Designing a nanobody against acyl carrier protein

The target is acyl carrier protein, a small acidic protein that carries growing chains during fatty acid synthesis. The site spans helices and an adjoining loop, with exposed hydrophobic side chains bordered by acidic ones. None of the binders described here has been made or assayed, so structures and binding outcomes alike are predictions.

The target sequence is: MIFEKVRKVIAEHLGINEAEVQLDSKFQEDLGVDSLDIFEIAMELEEEFDLEISNEDLEGIKTIGNLVDYISSKVE

The starting nanobody is: EVQLVESGGGLVQPGGSLRLSCAASGFTLDGTSNAWYRQAPGKGRELVAGIFSDGGAVYADSVKGRFTISRDNAKNTLYLQMNSLRPEDTAVYYCAAKLTDGGGRYRFLHWGQGTLVTVSS

Predicted starting complex, target first:
Amino acid sequence: MIFEKVRKVIAEHLGINEAEVQLDSKFQEDLGVDSLDIFEIAMELEEEFDLEISNEDLEGIKTIGNLVDYISSKVE
Amino acid sequence: EVQLVESGGGLVQPGGSLRLSCAASGFTLDGTSNAWYRQAPGKGRELVAGIFSDGGAVYADSVKGRFTISRDNAKNTLYLQMNSLRPEDTAVYYCAAKLTDGGGRYRFLHWGQGTLVTVSS
């Protein structure tokens, strides 16, 4: 499932437990993710899902659920 | 044959400038994210600057305002312009790019051999 793969990538990148990554988790406020983290996570997700992620597309993505929705739209 | 070849490193005094180049062959840099990483002696690799497929750039706080990442698609080359260099910028600099083999879904972040930048009086 897309969420489970996304959760794993983010948790491994941040060095946290997968359980801390929820659909309603906010990247900045809840997970402490900065723009460098976002870039590296995006590169890993591009590899995992064989897709292209642009900076413009990431505008407005604030939560894990937003990211999962975005990826779902690209792979489906 | 797929290659990333970094160049432009060298010895420079504090406050100086260098421009690093990363020439890609065997695949196209355009269409994916590319990055410059560096590794100082005894340290792990760290992301210095990244550029998204649409040209949006991100920078480490330690280099913001001093370094500029760019990509020349016609030359299939990634650049890092480094200004106001400090001794702390001394490291081997690596470019990183996605590798696609043209037929498979396998993708691999590929690294060059690196180019040494030494900032010292």
């Amino acid at each position: 499932m897309i969420f489970e793969k996304v959760r794993k990538v983010i948790a491994e990148h941040l060095g946290i437990n997968e359980a801390e990554v929820q659909l309603d988790s906010k990247f900045q406020e809840d997970l402490g993710v900065d723009s460098l983290d976002i870039f590296e996570i995006a590169m890993e997700l591009e590899e995992e899902f064989d897709l292209e992620i642009s900076n413009e597309d990431l505008e407005g993505i604030k939560t894990i659920g937003n990211l999962v929705d975005y990826i779902s739209s690209k792979v489906e | 044959e797929v290659q990333l070849v970094e160049s432009g490193g060298g010895l420079v005094q504090p406050g100086g400038s260098l421009r690093l180049s990363c020439a890609a062959s065997g695949f196209t840099l355009d269409g994916t994210s590319n990055a410059w990483y560096r590794q100082a002696p005894g340290k792990g690799r760290e992301l210095v600057a990244g550029i998204f497929s649409d040209g949006g750039a991100v920078y480490a706080d330690s280099v913001k305002g001093r370094f500029t990442i760019s990509r020349d698609n016609a030359k299939n080359t990634l650049y890092l312009q480094m200004n106001s260099l400090r001794p702390e910028d001394t490291a081997v600099y690596y470019c990183a790019a996605k590798l696609t083999d043209g037929g498979g879904r396998y993708r691999f972040l590929h690294w060059g051999q690196g180019t040494l930048v030494t900032v010292s009086s």

Numbering runs sequentially along each chain, without an antibody scheme. Initially, binder S33, A35, L47, F52 and V58 surround target F39, while binder K98 and R107 form salt bridges with target E46 and D50, respectively. Each design modifies the running best, beginning with this nanobody.

What happens when CDR2 receives I51L and Y59V? The design ranks about level with the start, which remains the running best. Binder position 51 only grazes target F39, and position 59 target L36, before and after replacement. Elsewhere, binder S33 loses contact with target F39 and binder Y37 loses its hydrogen bond to target E40, apparently at little cost.

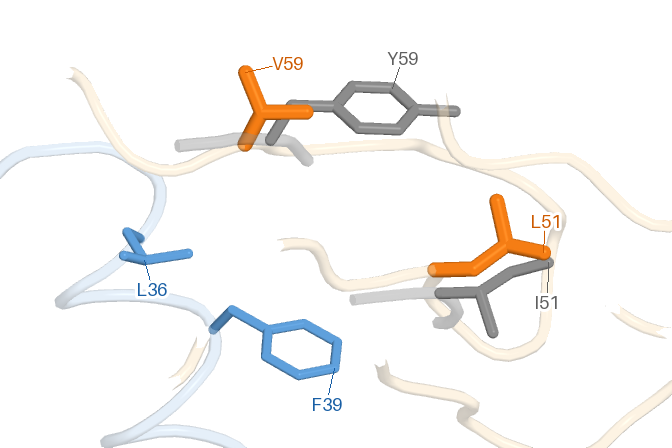
Binder Y59V and I51L near target L36 and F39, with old side chains gray, new ones orange and target residues blue. Dashes in these pictures mark polar contacts in a single prediction; the description keeps to bonds found in a majority of the models.

How does CDR2 take G50L, D54T, V58S and Y59V together? This design ranks far worse, and the model cannot place it reliably. Previously, binder V58 lay against target S35, L36 and F39, and binder D54 hydrogen-bonded to the backbone of target N55 and E56. Serine offers less hydrophobic surface, and leucine may crowd the space that glycine leaves beside target F39, but these effects cannot be separated.

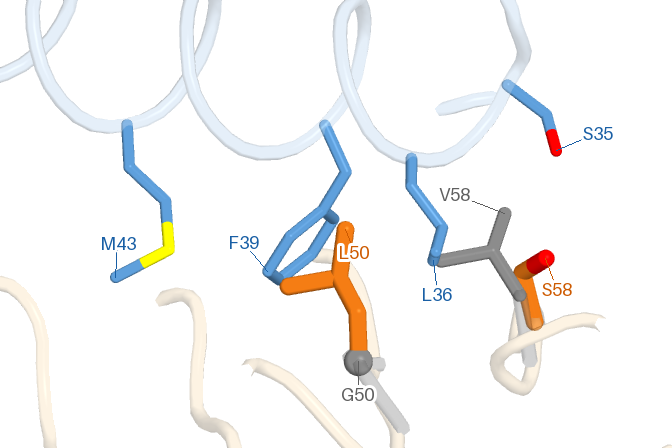
Binder V58S and G50L, overlaid on the earlier pose, near target S35, L36, F39 and M43.

What about F52Y in CDR2 with K98V in CDR3? The pair comes out ahead in the prediction and is carried forward. Tyrosine keeps the phenylalanine's contacts with target F39, S54, N55 and L58. Valine gives up the lysine's salt bridge to target E46 and hydrogen bond to the target M43 backbone, resting against both residues instead, while binder S33 gains a hydrogen bond to target E46. A compact nonpolar neighbour may suit the methionine, though neither replacement is tested alone.

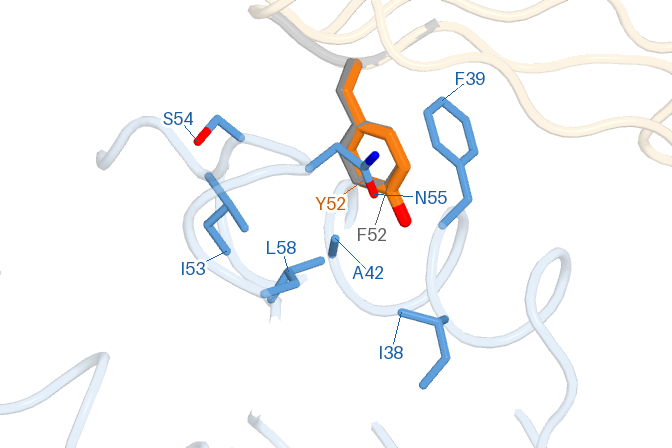
Binder F52Y among target residues including F39, S54, N55 and L58.

Where do Y52R and G56N in CDR2, with R105F and L109I in CDR3, leave the design? It is inferior by the score, and it docks differently. Binder R52 leaves the tyrosine's site for a salt bridge with target D37, and binder N56 makes no lasting contact. Binder F105 finds a hydrophobic patch including target F27, I38 and I61, while binder I109 meets target F39. These new contacts apparently fail to make up for the old arrangement.

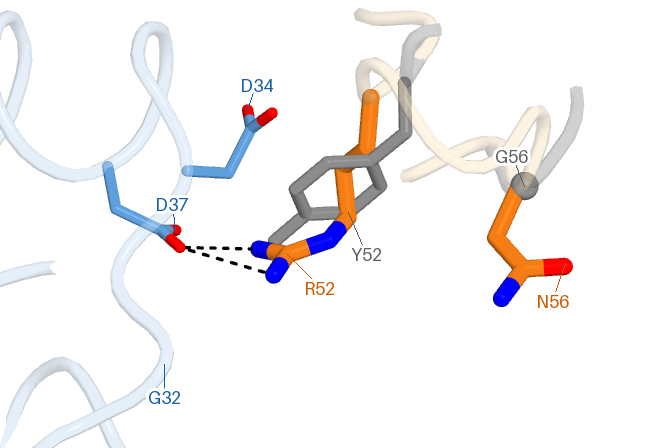
Binder Y52R and G56N with target G32, D34 and D37, the old binder overlaid on the new pose.

What follows from S33Y in CDR1 and D54T in CDR2? The design ranks worse. The tyrosine reaches further than serine, touching target F39, A42, M43, E46 and I53, and trades the hydrogen bond to target E46 for one to the target I53 backbone. Threonine, however, loses the aspartate's hydrogen bonds to the backbone of target N55 and E56. The lost polar contacts may outweigh the added surface.

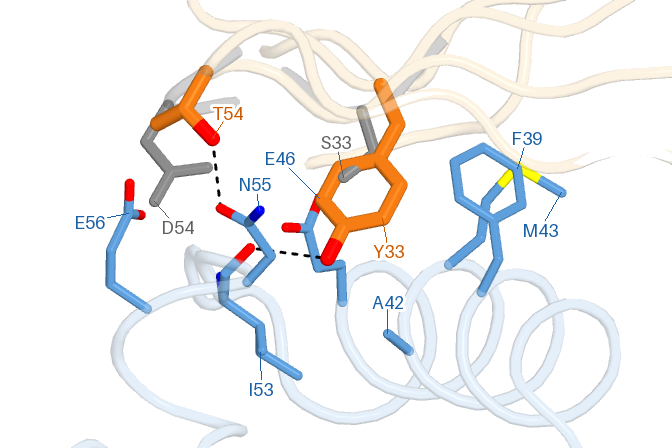
Binder S33Y and D54T with target residues including F39, E46, I53, N55 and E56.

How do D54Y in CDR2 and Y106R in CDR3 fare? They come out far behind in the prediction, with no dependable binding geometry. In the running best, binder Y106 rests against target D50, and binder D54 sits at the start of a short target helix. Exposed backbone amides at such places suit a small carboxylate, which a bulky tyrosine probably cannot imitate.

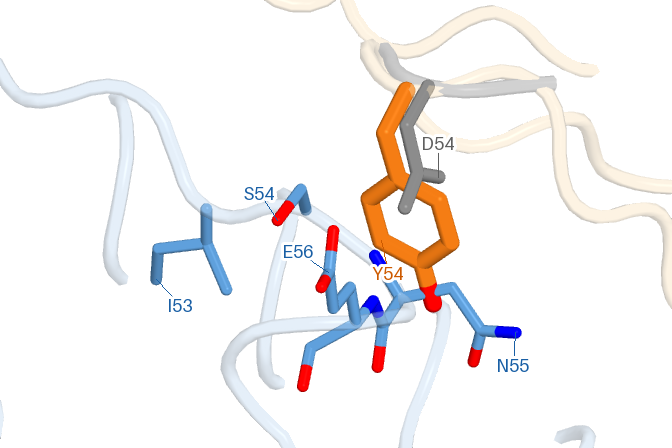
Binder D54Y, overlaid on the earlier pose, beside target I53, S54, N55 and E56.

And if D54Y comes with neighbouring S53G, plus R105S and F108Y in CDR3? The result is far inferior by the score, and its placement is again uncertain. Binder R105 and F108 had only glancing contacts, whereas binder S53 hydrogen-bonded to target E52. Glycine removes that hydroxyl just as tyrosine removes the adjacent carboxylate, making CDR2 the likelier source of trouble.

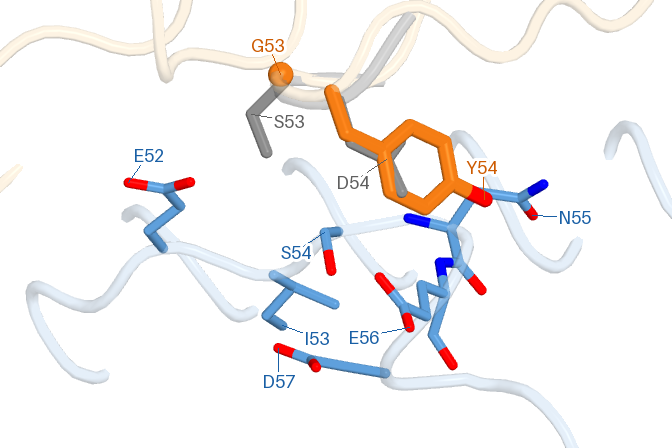
Binder D54Y and S53G, overlaid on the earlier pose, along target E52 through D57.

What do Y106R and F108R do in CDR3? By the model, this design is more likely to bind, and it becomes the running best. Binder R106 keeps the contact with target D50 and adds hydrogen bonds to the backbone of target E47 and E48, while binder R108, like the phenylalanine, only brushes target E47. Positive charge plausibly suits this acidic edge. The result also points toward D54Y as the problem in its earlier pairing with Y106R.

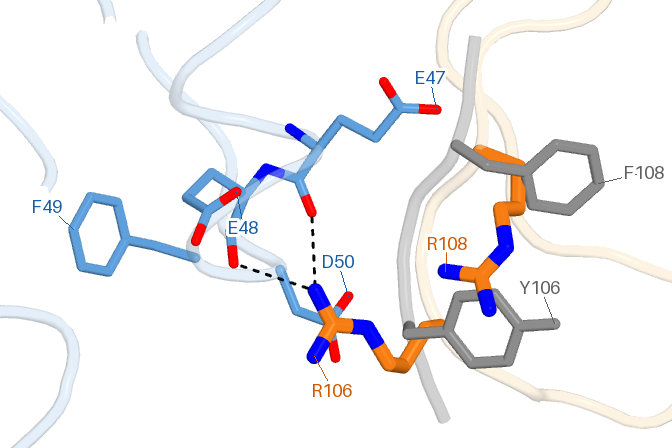
Binder Y106R and F108R near target E47, E48, F49 and D50.

What is the effect of S33Y, Y52F, R106S and R108K, spread across the CDRs? The design ranks far worse. Serine at binder position 106 loses the arginine's backbone hydrogen bonds, and phenylalanine loses one that binder Y52 made to the target F39 backbone. Binder Y33 again gives up the hydrogen bond to target E46, binder S53 parts from target E52, and binder K108 stays peripheral. The accumulated polar losses may explain the drop.

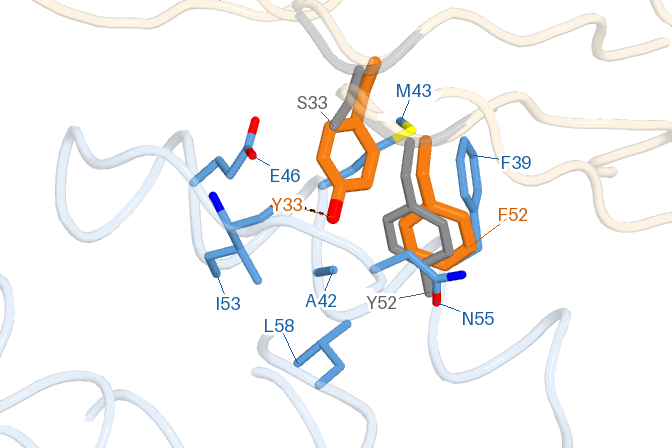
Binder S33Y and Y52F with target residues including F39, M43, E46, I53 and N55.

How does G50L in CDR2 combine with R107L in CDR3? The prediction puts it far behind and settles on no trustworthy complex. Binder R107 had held target D50 through hydrogen bonds and a salt bridge, and leucine cannot supply that charge. Added bulk at binder position 50, shared with an earlier poor design, could also be responsible.

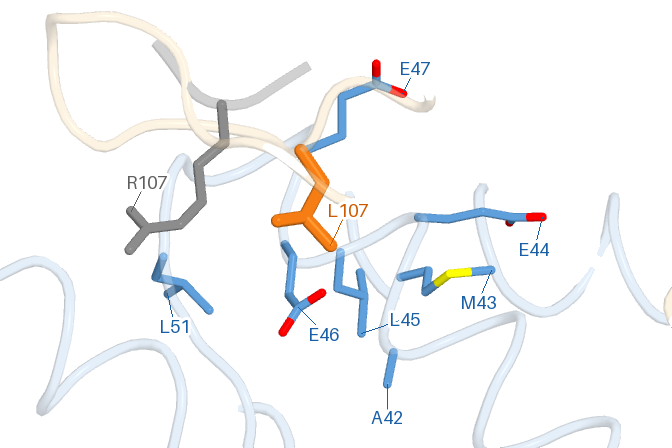
Binder R107L, overlaid on the earlier pose, near target residues including M43, E46, E47 and L51.

What comes of N34H in CDR1, I51V and Y52K in CDR2, and R107N in CDR3? This design is far less likely to bind, by the model, which cannot dock it convincingly. Binder positions 34 and 51 had scarcely reached target F39. The more probable costs are losing the aromatic ring against target F39 and L58, and losing the positive partner for target D50.

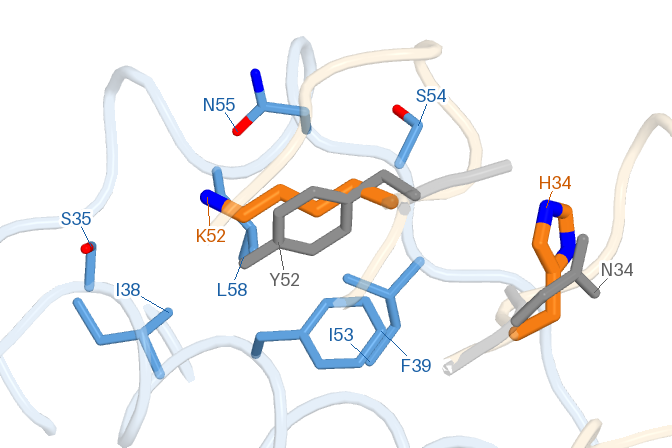
Binder Y52K and N34H, overlaid on the earlier pose, near target residues including F39, N55 and L58.

Where does a design with S33H, G50V, S53N and R108H land? It ranks far worse, without a reliable bound arrangement. Binder S33 in CDR1 and S53 in CDR2 had hydrogen-bonded to target E46 and E52, respectively, and larger side chains may not fit the same geometry. Valine also adds bulk near target F39, while histidine weakens the positive charge of CDR3. No single cause stands out.

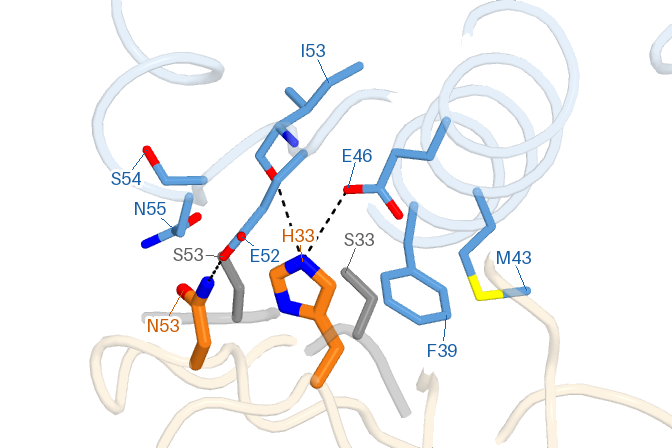
Binder S33H and S53N with target residues including F39, M43, E46 and E52.

What about D30S, S33T and N34M in CDR1, with L99A in CDR3? The design is superior by the score and takes over as the running best. Threonine preserves the serine's hydrogen bond to target E46 and contact with target F39, though not with target M43. Binder position 34 still only skims target F39, and binder positions 30 and 99 have no persistent target contact before or after. The contacts do not explain this gain, though removing a negative charge may help against an acidic target.

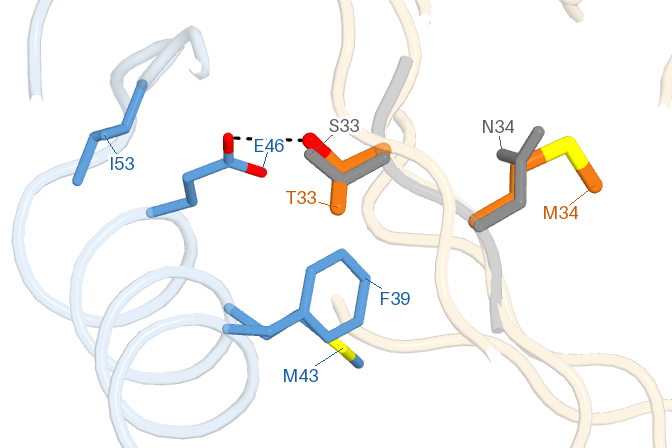
Binder S33T and N34M near target F39, M43, E46 and I53.

How do A35M in CDR1 and D54T in CDR2 compare? They come out far behind in the prediction. Methionine keeps the alanine's contact with target F39 and reaches target M43. Threonine hydrogen-bonds to target E56 but loses the aspartate's hold on the target backbone. Further away, binder R107 loses its salt bridge to target D50, suggesting that the replacements shift how the nanobody sits.

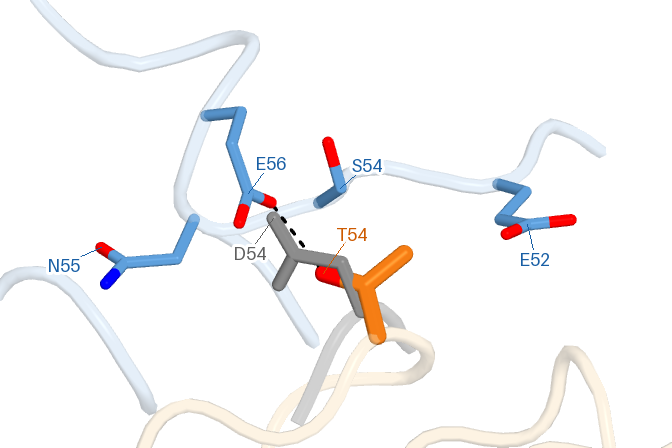
Binder D54T beside target E52, S54, N55 and E56.

What happens with G50P and Y52R in CDR2? By the score, the pair is far inferior. Proline meets target L36 and F39, and arginine touches the same residues as the tyrosine did, yet binder A35 and L47 both lose contact with target F39. Proline may wedge the surfaces apart, and a charged group may be poorly suited to this partly hydrophobic spot.

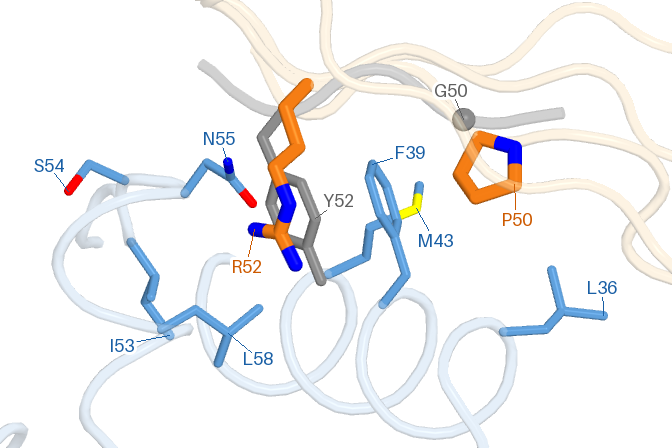
Binder Y52R and G50P with target residues including L36, F39, N55 and L58.

What do Y52F and A57T in CDR2 bring? The design ranks about the same, so the running best stays. Phenylalanine retains the contacts with target F39, N55 and L58, and binder position 57 has no stable target contact either way. The ring therefore seems to matter more than its hydroxyl.

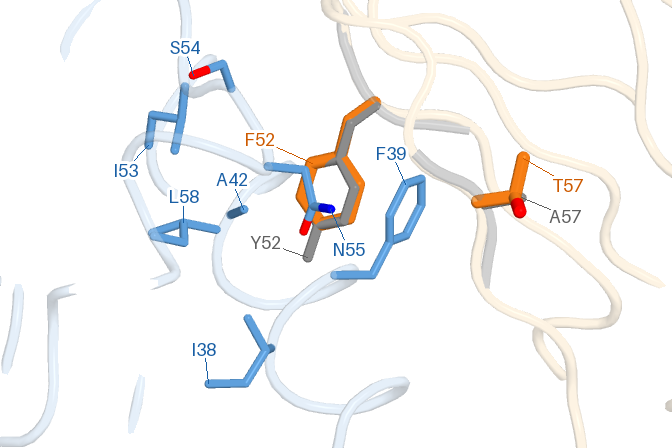
Binder Y52F and A57T with target residues including F39, N55 and L58.

The overall best design carries D30S, S33T, N34M, F52Y, K98V, L99A, Y106R and F108R. It ranks far better than the start, and its interface is predicted with confidence.

Its sequence is: EVQLVESGGGLVQPGGSLRLSCAASGFTLSGTTMAWYRQAPGKGRELVAGIYSDGGAVYADSVKGRFTISRDNAKNTLYLQMNSLRPEDTAVYYCAAVATDGGGRRRRLHWGQGTLVTVSS

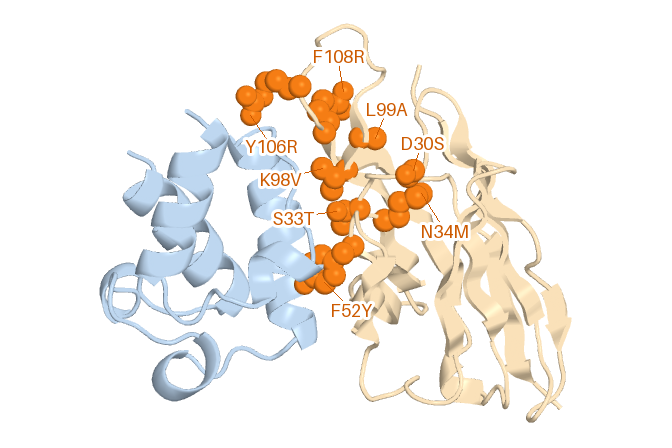
The whole final complex, with the target pale blue, the binder pale orange and side chains that differ from the start as orange spheres.

Against this target, the predictions favor a close fit around target F39: an aromatic ring at binder position 52, supported by nonpolar A35, L47 and V58, with glycine kept at 50. They favor a small hydroxyl side chain at binder position 33 to hydrogen-bond with target E46, and they accommodate valine at 98 against target M43.

Around that core, the preferred contacts are polar. Binder S53 meets target E52, binder D54 holds the backbone of target N55 and E56 despite the nearby negative charge, binder R106 reaches the backbone of target E47 and E48, and binder R107 pairs with target D50. The predictions argue against enlarging binder G50, placing a ring at 33 or a positive charge at 52, and replacing D54 or R107, although each warning rests on replacements made in combination.